# A minibinder for a BlaI/MecI/CopY family transcriptional regulator

Target, a regulator of this family from the Terrabacteria group (possibly one domain of it): MRKPGSVRIFKLDGRGVGRVLGSLETEVMEEVWRQRETTIRRVWEAIRRRRRLSFNTVMTVMNRLATKGFLIRRGPSGRYRFQARESREVFLAGVSRAIATGLVKDFGDYAVAQFVAALREVDPAKLEALRQTVAETRIGSSARKPSAR

Starting design, a 66-residue minibinder: MSEEDIKKLFLGFIDFLMDQIKKLYEKDPKKVYEIINNPEKQKEFLDKQLEIFKPILEKIAEEASQ

Predicted structure:
């Protein structure tokens, strides 16, 4: 709670892999994913078309992202190359999981109660059919599909 | 309905939440940041997702009754 942009409330893995990034950090990560292996200059040139910011600002952000473990920094000082540690897909899955898990953790009883209330609003005939389908198959097993992949 | 059945459906709702959060993050990460730092917005988000999910439950039930 004291570290803005951190998912300390939503920490799933402890290292911040599922952390929600700030607006500029997100723009930087998107450019690094698009460019794959890149440099501070190339990222800065891409972002400055949409946003006024200095080269030093982008440098500071990219070095911070590397320290936090979102980027891998290679090469000698002054000629660093950067790439993302995780693919965009893996990162987004981690962020969404961390937030969803945090919501359930912080609002568990509330979330279950609201979900049960929503179930009671379903047409009784349709609800009975749904119950039988769940008993026979895995209608709610979408959560299981991601884990099976 | 058994507790196990409700649990399976709730896990499906969690997957739905993950997908909705992913889409929101891709569209407007600033809104995601606002939600994670504000419990009132967190409840509001959950309530909205439940309202969206209800028709999905009804459609699943409809298909199951065929």
């Amino acid at each position: 709670m004291r570290k803005p942009g951190s998912v300390r409330i939503f920490k799933l893995d402890g290292r911040g892999v599922g952390r929600v990034l700030g607006s500029l950090e997100t723009e930087v990560m998107e450019e690094v994913w698009r460019q794959r292996e890149t440099t501070i200059r190339r990222v800065w040139e891409a972002i400055r078309r949409r946003r006024r910011l200095s080269f030093n600002t982008v440098m500071t952000v990219m070095n911070r992202l590397a320290t936090k473990g979102f980027l891998i920094r290679r090469g000698p000082s002054g000629r660093y190359r950067f790439q993302a540690r995780e693919s965009r897909e893996v990162f987004l899955a981690g962020v969404s999981r961390a937030i969803a898990t945090g919501l359930v953790k912080d609002f568990g009883d509330y979330a279950v109660a609201q979900f049960v209330a929503a179930l009671r609003e379903v047409d009784p005939a349709k609800l009975e059919a749904l119950r039988q389908t769940v008993a026979e198959t895995r209608i709610g097993s979408s959560a299981r599909k991601p884990s099976a992949r | 309905m058994s507790e196990e059945d409700i649990k399976k459906l709730f896990l499906g709702f969690i997957d739905f939440l993950m997908d909705q959060i992913k889409k929101l993050y891709e569209k407007d990460p600033k809104k995601v940041y606002e939600i994670i730092n504000n419990p009132e917005k967190q409840k509001e988000f959950l309530d909205k997702q439940l309202e969206i999910f209800k028709p999905i439950l009804e459609k699943i039930a409809e298909e199951a009754s065929q």

The site is largely helical. Binder helix 1 lies along target L92, S96 and A100 and reaches F115. Helix 2 meets the target loop around V20, and helix 3 runs from target L103 to V122. The structures are computed, and every binding outcome is judged from them rather than measured.

Each variant is compared with the working design, the best so far. Mutations are always in the binder.

## 1. F13->M/F53->W

Here F13->M/F53->W is examined. Both phenylalanines pack on target F115. Predicted binding is greatly diminished, and no reliable pose emerges. A flexible methionine and a larger indole may fit F115 poorly, though their effects cannot be separated.

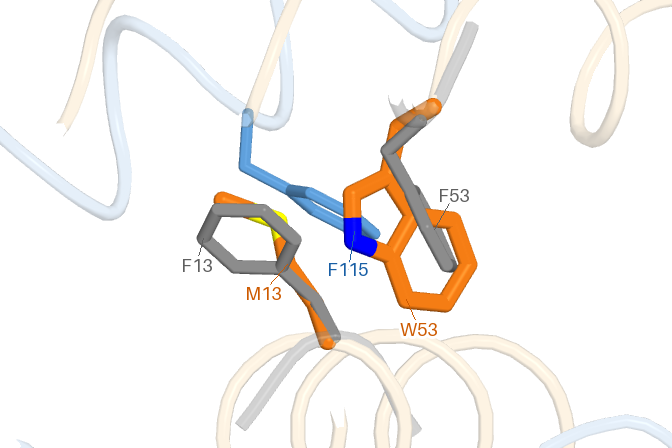
F13->M/F53->W laid onto the earlier pose at target F115, with old side chains gray, new ones orange and target residues blue. In every panel, a dashed line is a polar contact in that particular model; the description keeps to bonds found in a majority of the models.

## 2. L9->V/Y25->R

Binder L9 touches target F115, while binder Y25 hydrogen-bonds to target T26 and packs on F91, L92 and V95. The call for L9->V/Y25->R: predicted binding is sharply down. The model cannot place the binder with confidence. Valine shortens the reach toward F115, and arginine brings charge to a greasy patch; either could be costly.

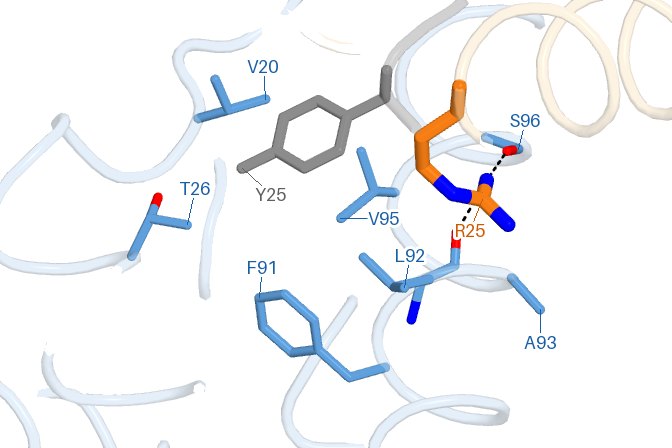
Y25->R near target T26, F91, L92 and V95.

## 3. Y33->H/Q42->M

Binder Y33 lies on target V20, L21 and G22, and binder Q42 on target L103 and F107. Set against the working design, Y33->H/Q42->M is about indistinguishable in predicted binding and is not kept. Histidine only grazes V20, while methionine retains glutamine's partners. A flexible, unbranched side chain seems acceptable at 42.

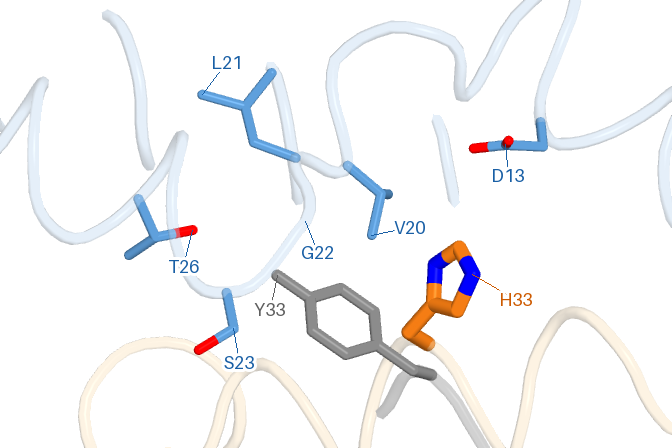
Y33->H beside target V20, L21 and G22.

## 4. D15->W/K22->H

Binder D15 has no steady target contact; binder K22 forms a salt bridge with target E89 and packs on L92. Predicted affinity after D15->W/K22->H: much reduced. No dependable pose remains. Histidine, shorter and mostly neutral, probably cannot replace lysine, but the tryptophan may also contribute.

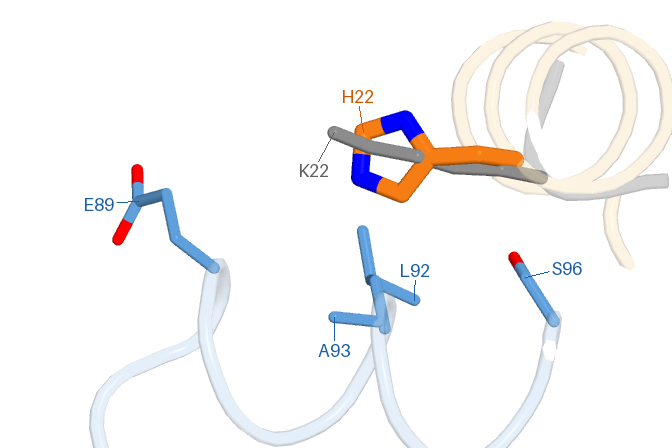
K22->H near target E89 and L92.

## 5. D5->E/F10->P

Next is D5->E/F10->P. Binder D5 makes no lasting contact, and binder F10 sits on target V112 and F115. Modelled binding is severely weakened, leaving the pose uncertain. Proline is the likelier cause, since it both removes an aromatic ring and tends to break a helix.

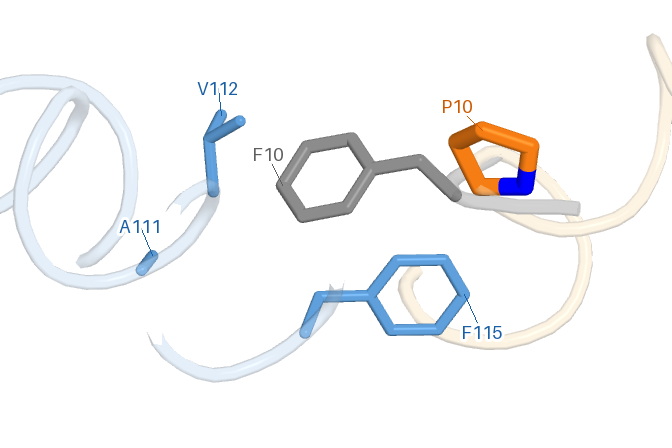
F10->P laid onto the earlier pose, with target A111, V112 and F115.

## 6. M1->L/I60->L

Neither binder M1 nor I60 touches the target steadily. The call for M1->L/I60->L: predicted binding is essentially flat, so the working design stays. The new L1 packs on target L127 and R131, and binder L60 brushes target L130. These peripheral contacts may add little, or be offset by binder Y25 losing its hydrogen bond to target T26.

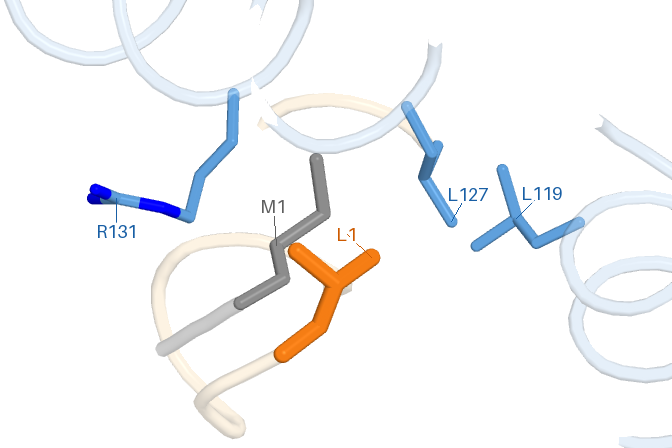
M1->L near target L127 and R131.

## 7. K8->S/Y25->L

Binder K8 has no steady partner, whereas Y25 covers target T26, F91, L92 and V95. Against the working design, K8->S/Y25->L is predicted to bind less well. The pose shifts, serine hydrogen-bonds to target R138, and leucine holds only target V95. Hydrophobicity alone may be insufficient at 25 without tyrosine's broad ring and hydroxyl.

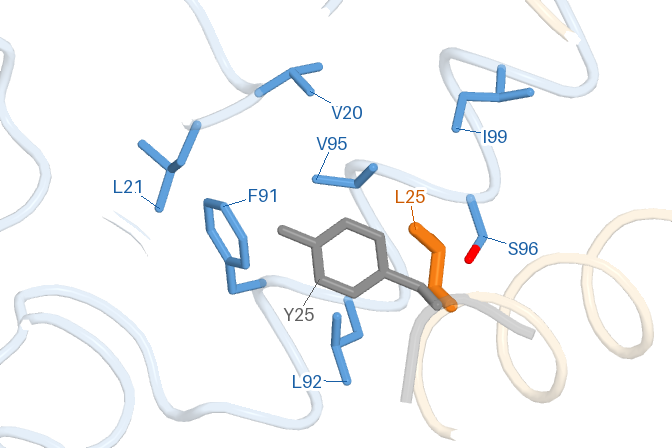
Y25->L among target F91, L92 and V95.

## 8. Q42->W/K43->L

Binder Q42 contacts target L103 and F107, and binder K43 lies along target F107 and Y110. Computed affinity after Q42->W/K43->L: greatly reduced. Both new residues keep those partners and tryptophan adds target F10, but the pose moves and binder L46 leaves target F107. The indole may wedge helix 3 out of position.

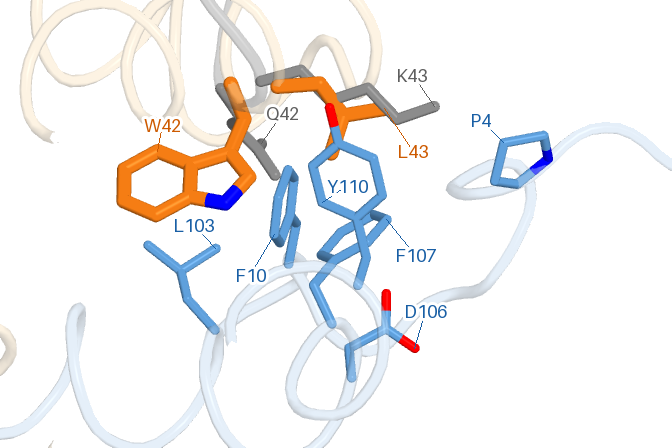
Q42->W/K43->L with target F10, L103, F107 and Y110.

## 9. M1->L/Q42->F

Here M1->L/Q42->F is examined. Binder M1 has no regular partner, and Q42 rests on target L103 and F107. Predicted binding is greatly diminished, with no trustworthy pose. Since M1->L is tolerated in variant 6, suspicion falls on the rigid ring at 42.

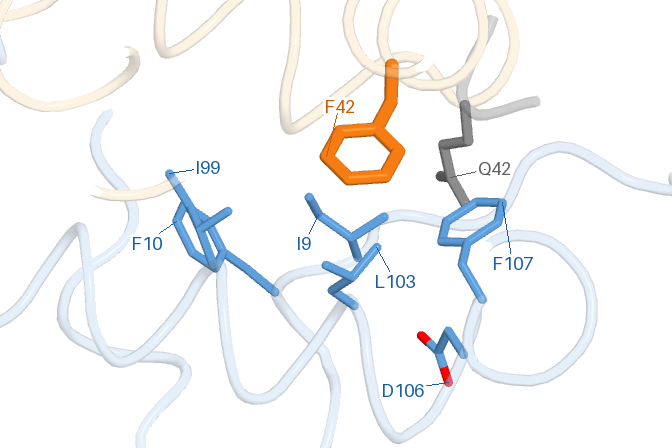
Q42->F near target L103 and F107.

## 10. K43->E/E58->K

Binder K43 packs on target F107 and Y110, and binder E58 on target V122. The call for K43->E/E58->K: predicted binding is far down. The complex has no convincing pose. Lysine probably suits those aromatic faces better than a carboxylate does, although either charge reversal could be responsible.

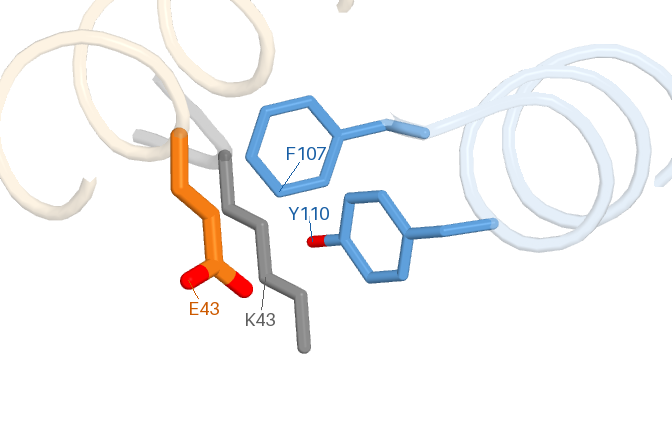
K43->E beside target F107 and Y110.

## 11. Y25->R/Q42->H

Binder Y25 meets target T26 and the F91 patch, while binder Q42 meets target L103 and F107. Compared with the working design, Y25->R/Q42->H is far inferior in predicted binding. Placement is again unreliable. This fits both earlier suspicions, charge at 25 and a ring at 42, without isolating either.

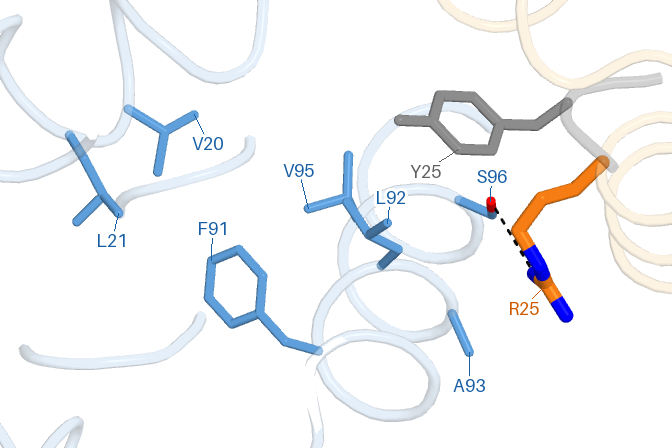
Y25->R near target F91, L92 and V95.

## 12. E26->D/L46->F

Binder E26 forms a salt bridge with target R88 and touches L92; binder L46 packs on target F107. Predicted affinity after E26->D/L46->F: improved. This becomes the working design.

The pose shifts. Aspartate keeps the R88 bridge, and phenylalanine spans target L103, Y110, A111 and Q114, while binder Y25 loses its hydrogen bond to target T26. The ring plausibly fills space that leucine leaves open, though the aspartate may share the credit.

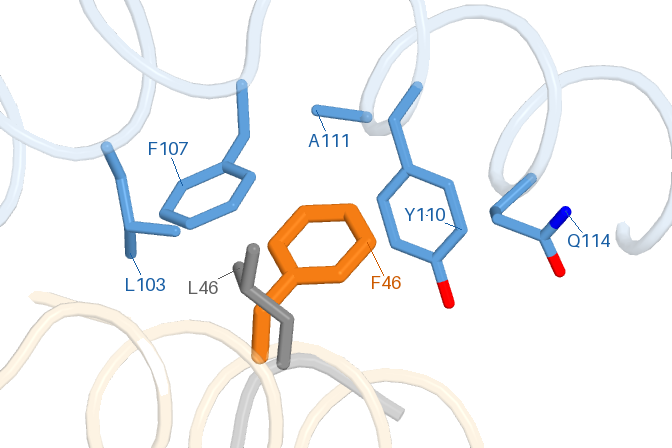
L46->F among target L103, F107, Y110, A111 and Q114.

## 13. D5->V/M18->W

Next is D5->V/M18->W. Binder D5 now grazes target R131, V134 and A135, and binder M18 lies across target S96, R97 and A100. Modelled binding is heavily diminished. Valine packs on R131 and V134, but tryptophan retains only S96. Methionine may follow this helix face better, and removing an acid near R131 could also hurt.

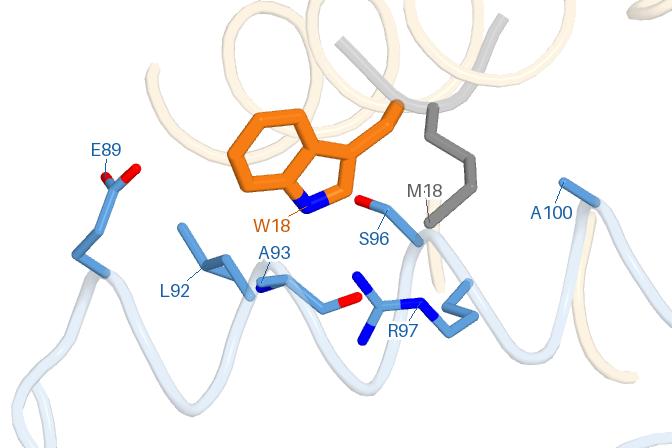
M18->W over target S96, R97 and A100.

## 14. K22->R/A64->T

Binder K22 now packs on target L92, A93 and S96, and binder A64 on target A129. The call for K22->R/A64->T: predicted binding is steeply down. Threonine hydrogen-bonds to target T133, but arginine makes only glancing contact with L92 and S96. Lysine's packing may matter beyond its charge, and branched threonine is also less suited to a helix than alanine.

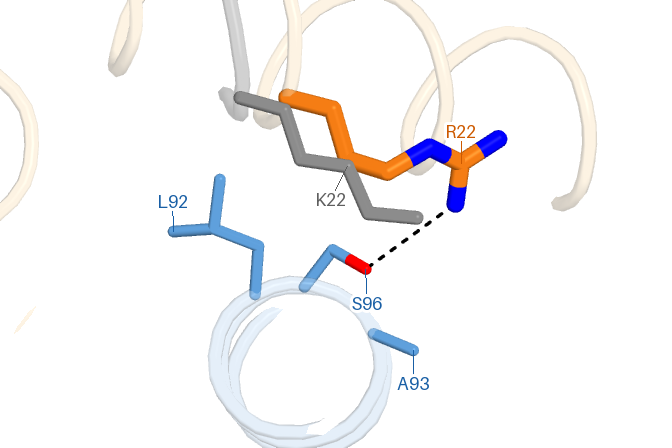
K22->R beside target L92, A93 and S96.

## 15. F46->W/A64->Q

Binder F46 contacts target L103, Y110, A111 and Q114, and binder A64 touches target A129. Set against the working design, F46->W/A64->Q is predicted to bind far worse. Tryptophan packs only on A111, hydrogen-bonding to its backbone, and glutamine lies on target T133. The indole may be too large, though enlarging A64 is common to this variant and the previous one.

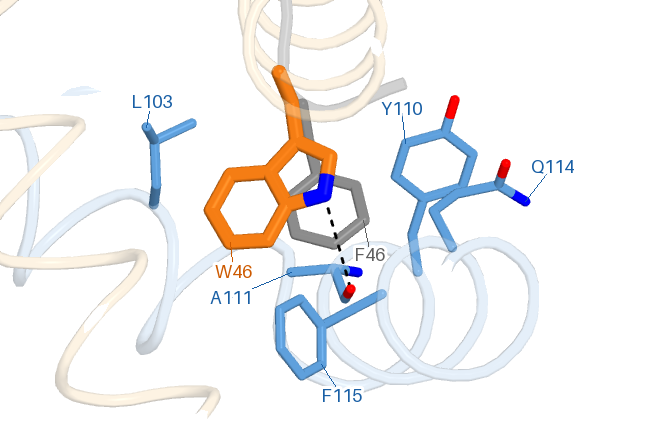
F46->W among target L103, Y110, A111 and Q114.

## 16. Y33->F/I36->L

Binder Y33 packs on target V20 and L21, and binder I36 on target V20 and I99. Computed affinity after Y33->F/I36->L: improved. Both mutations join the working design.

Phenylalanine adds target F91, and leucine exchanges V20 for target G18 and A98 while keeping I99. Binder Y25 gains a hydrogen bond to target E30. Dropping a hydroxyl and moving a branch point probably help helix 2 settle on this nonpolar surface.

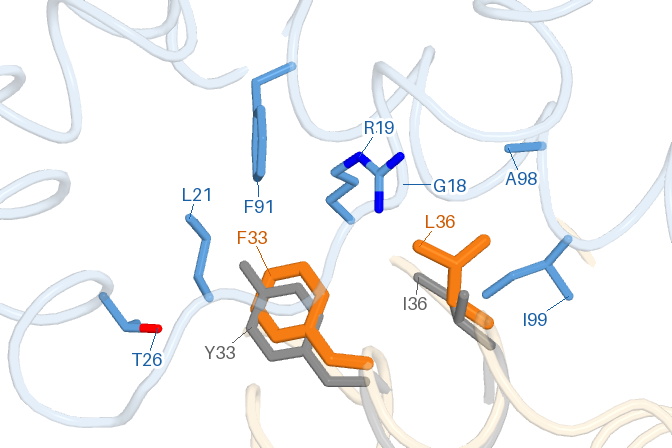
Y33->F/I36->L with target G18, L21, F91, A98 and I99.

## 17. M1->E/I14->F

Here M1->E/I14->F is examined. Binder M1 now packs on target L127, and binder I14 skims target A100 and V104. Predicted binding is diminished. Glutamate leaves L127 and only brushes target R131. Phenylalanine packs on target A100, L103 and V104, but binder M18 loses A100. Crowding there, or the lost L127 contact, may outweigh the added packing.

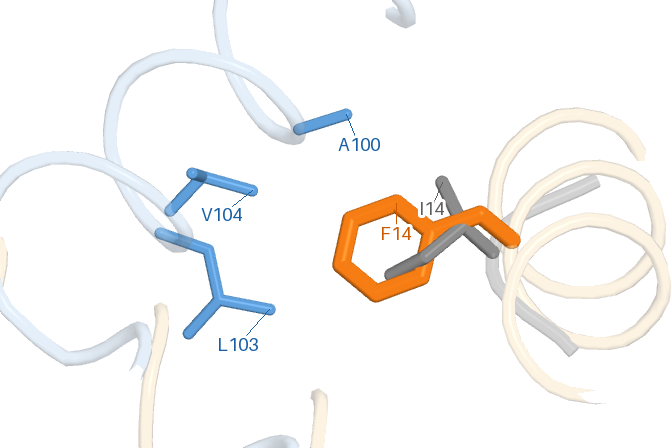
I14->F against target A100, L103 and V104.

## 18. L36->I/F46->L

Binder L36 touches target G18, A98 and I99, and binder F46 target L103 and A111. The call for L36->I/F46->L, which restores both starting residues: predicted binding is sharply down. Isoleucine contacts target F10 and I99, and leucine returns to target F107. Binder D26 and F33 are still present, so the earlier gains likely depend on L36, F46 or both.

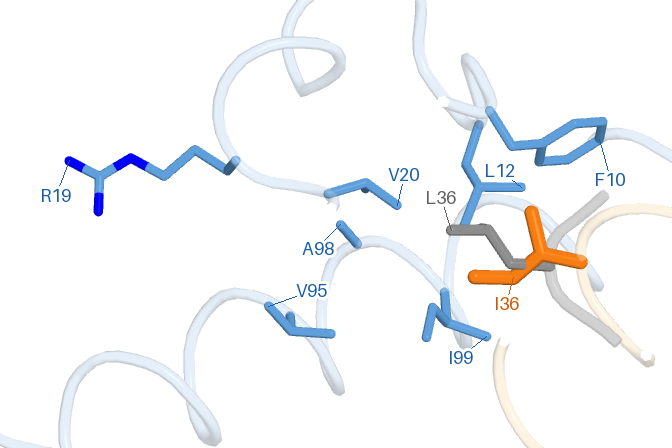
L36->I near target F10, A98 and I99.

## 19. M1->I/L36->Q

Binder M1 rests on target L127, and binder L36 on target G18, A98 and I99. Against the working design, M1->I/L36->Q is inferior in predicted binding. The pose shifts, isoleucine scarcely reaches L127, and glutamine lies on target V20 and I99. A polar amide probably suits this spot less than leucine, though the change at position 1 may contribute.

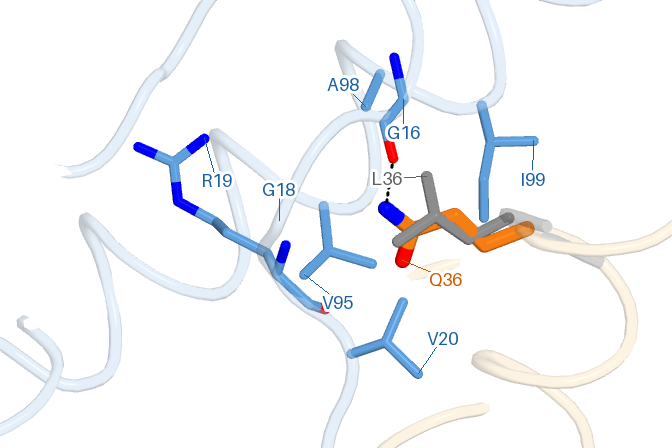
L36->Q near target G18, V20, A98 and I99.

## The final design

The best design overall is variant 16: MSEEDIKKLFLGFIDFLMDQIKKLYDKDPKKVFEILNNPEKQKEFFDKQLEIFKPILEKIAEEASQ

It carries E26->D/Y33->F/I36->L/L46->F, has a confidently modelled interface, and is predicted to bind far better than the starting design.

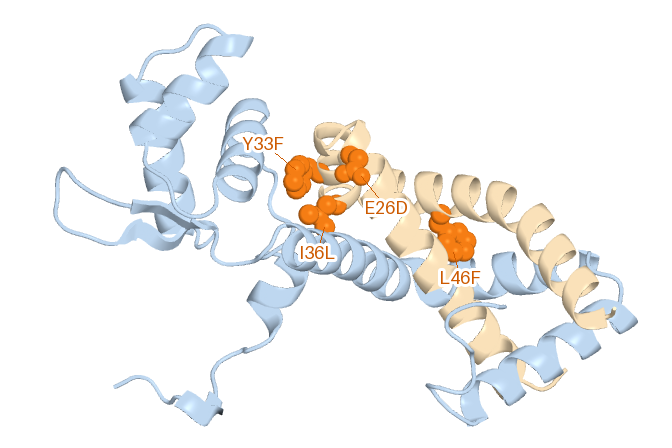
The final complex, with the target pale blue, the binder pale orange and side chains that differ from the start as orange spheres.

## What this target wants

The predictions favor a long, closely fitted hydrophobic interface. Binder L9, F10, F13 and F53 gather around target F115. Phenylalanine at binder position 46 suits target L103 and A111, while binder F33 and L36 cover the surface formed by target V20, L21, F91, A98 and I99. Binder Y25 supplies both a ring for target F91 and L92 and a hydroxyl for target E30.

Elsewhere, the models favor flexible side chains on the binder: methionine at 18, lysine at 22 and 43, and glutamine or methionine at 42. Binder D5, D26, K54 and E62 form salt bridges with target R131, R88, E121 and K126, respectively.

They disfavor proline at binder position 10, arginine or leucine at 25, rings at 42, tryptophan at 18 or 46, isoleucine or glutamine at 36, and larger residues at 64. Because the mutations come in pairs, these single-position preferences remain inferences. Added bulk or a new hydrogen bond often accompanies weaker predicted binding here, especially when neighboring packing is lost.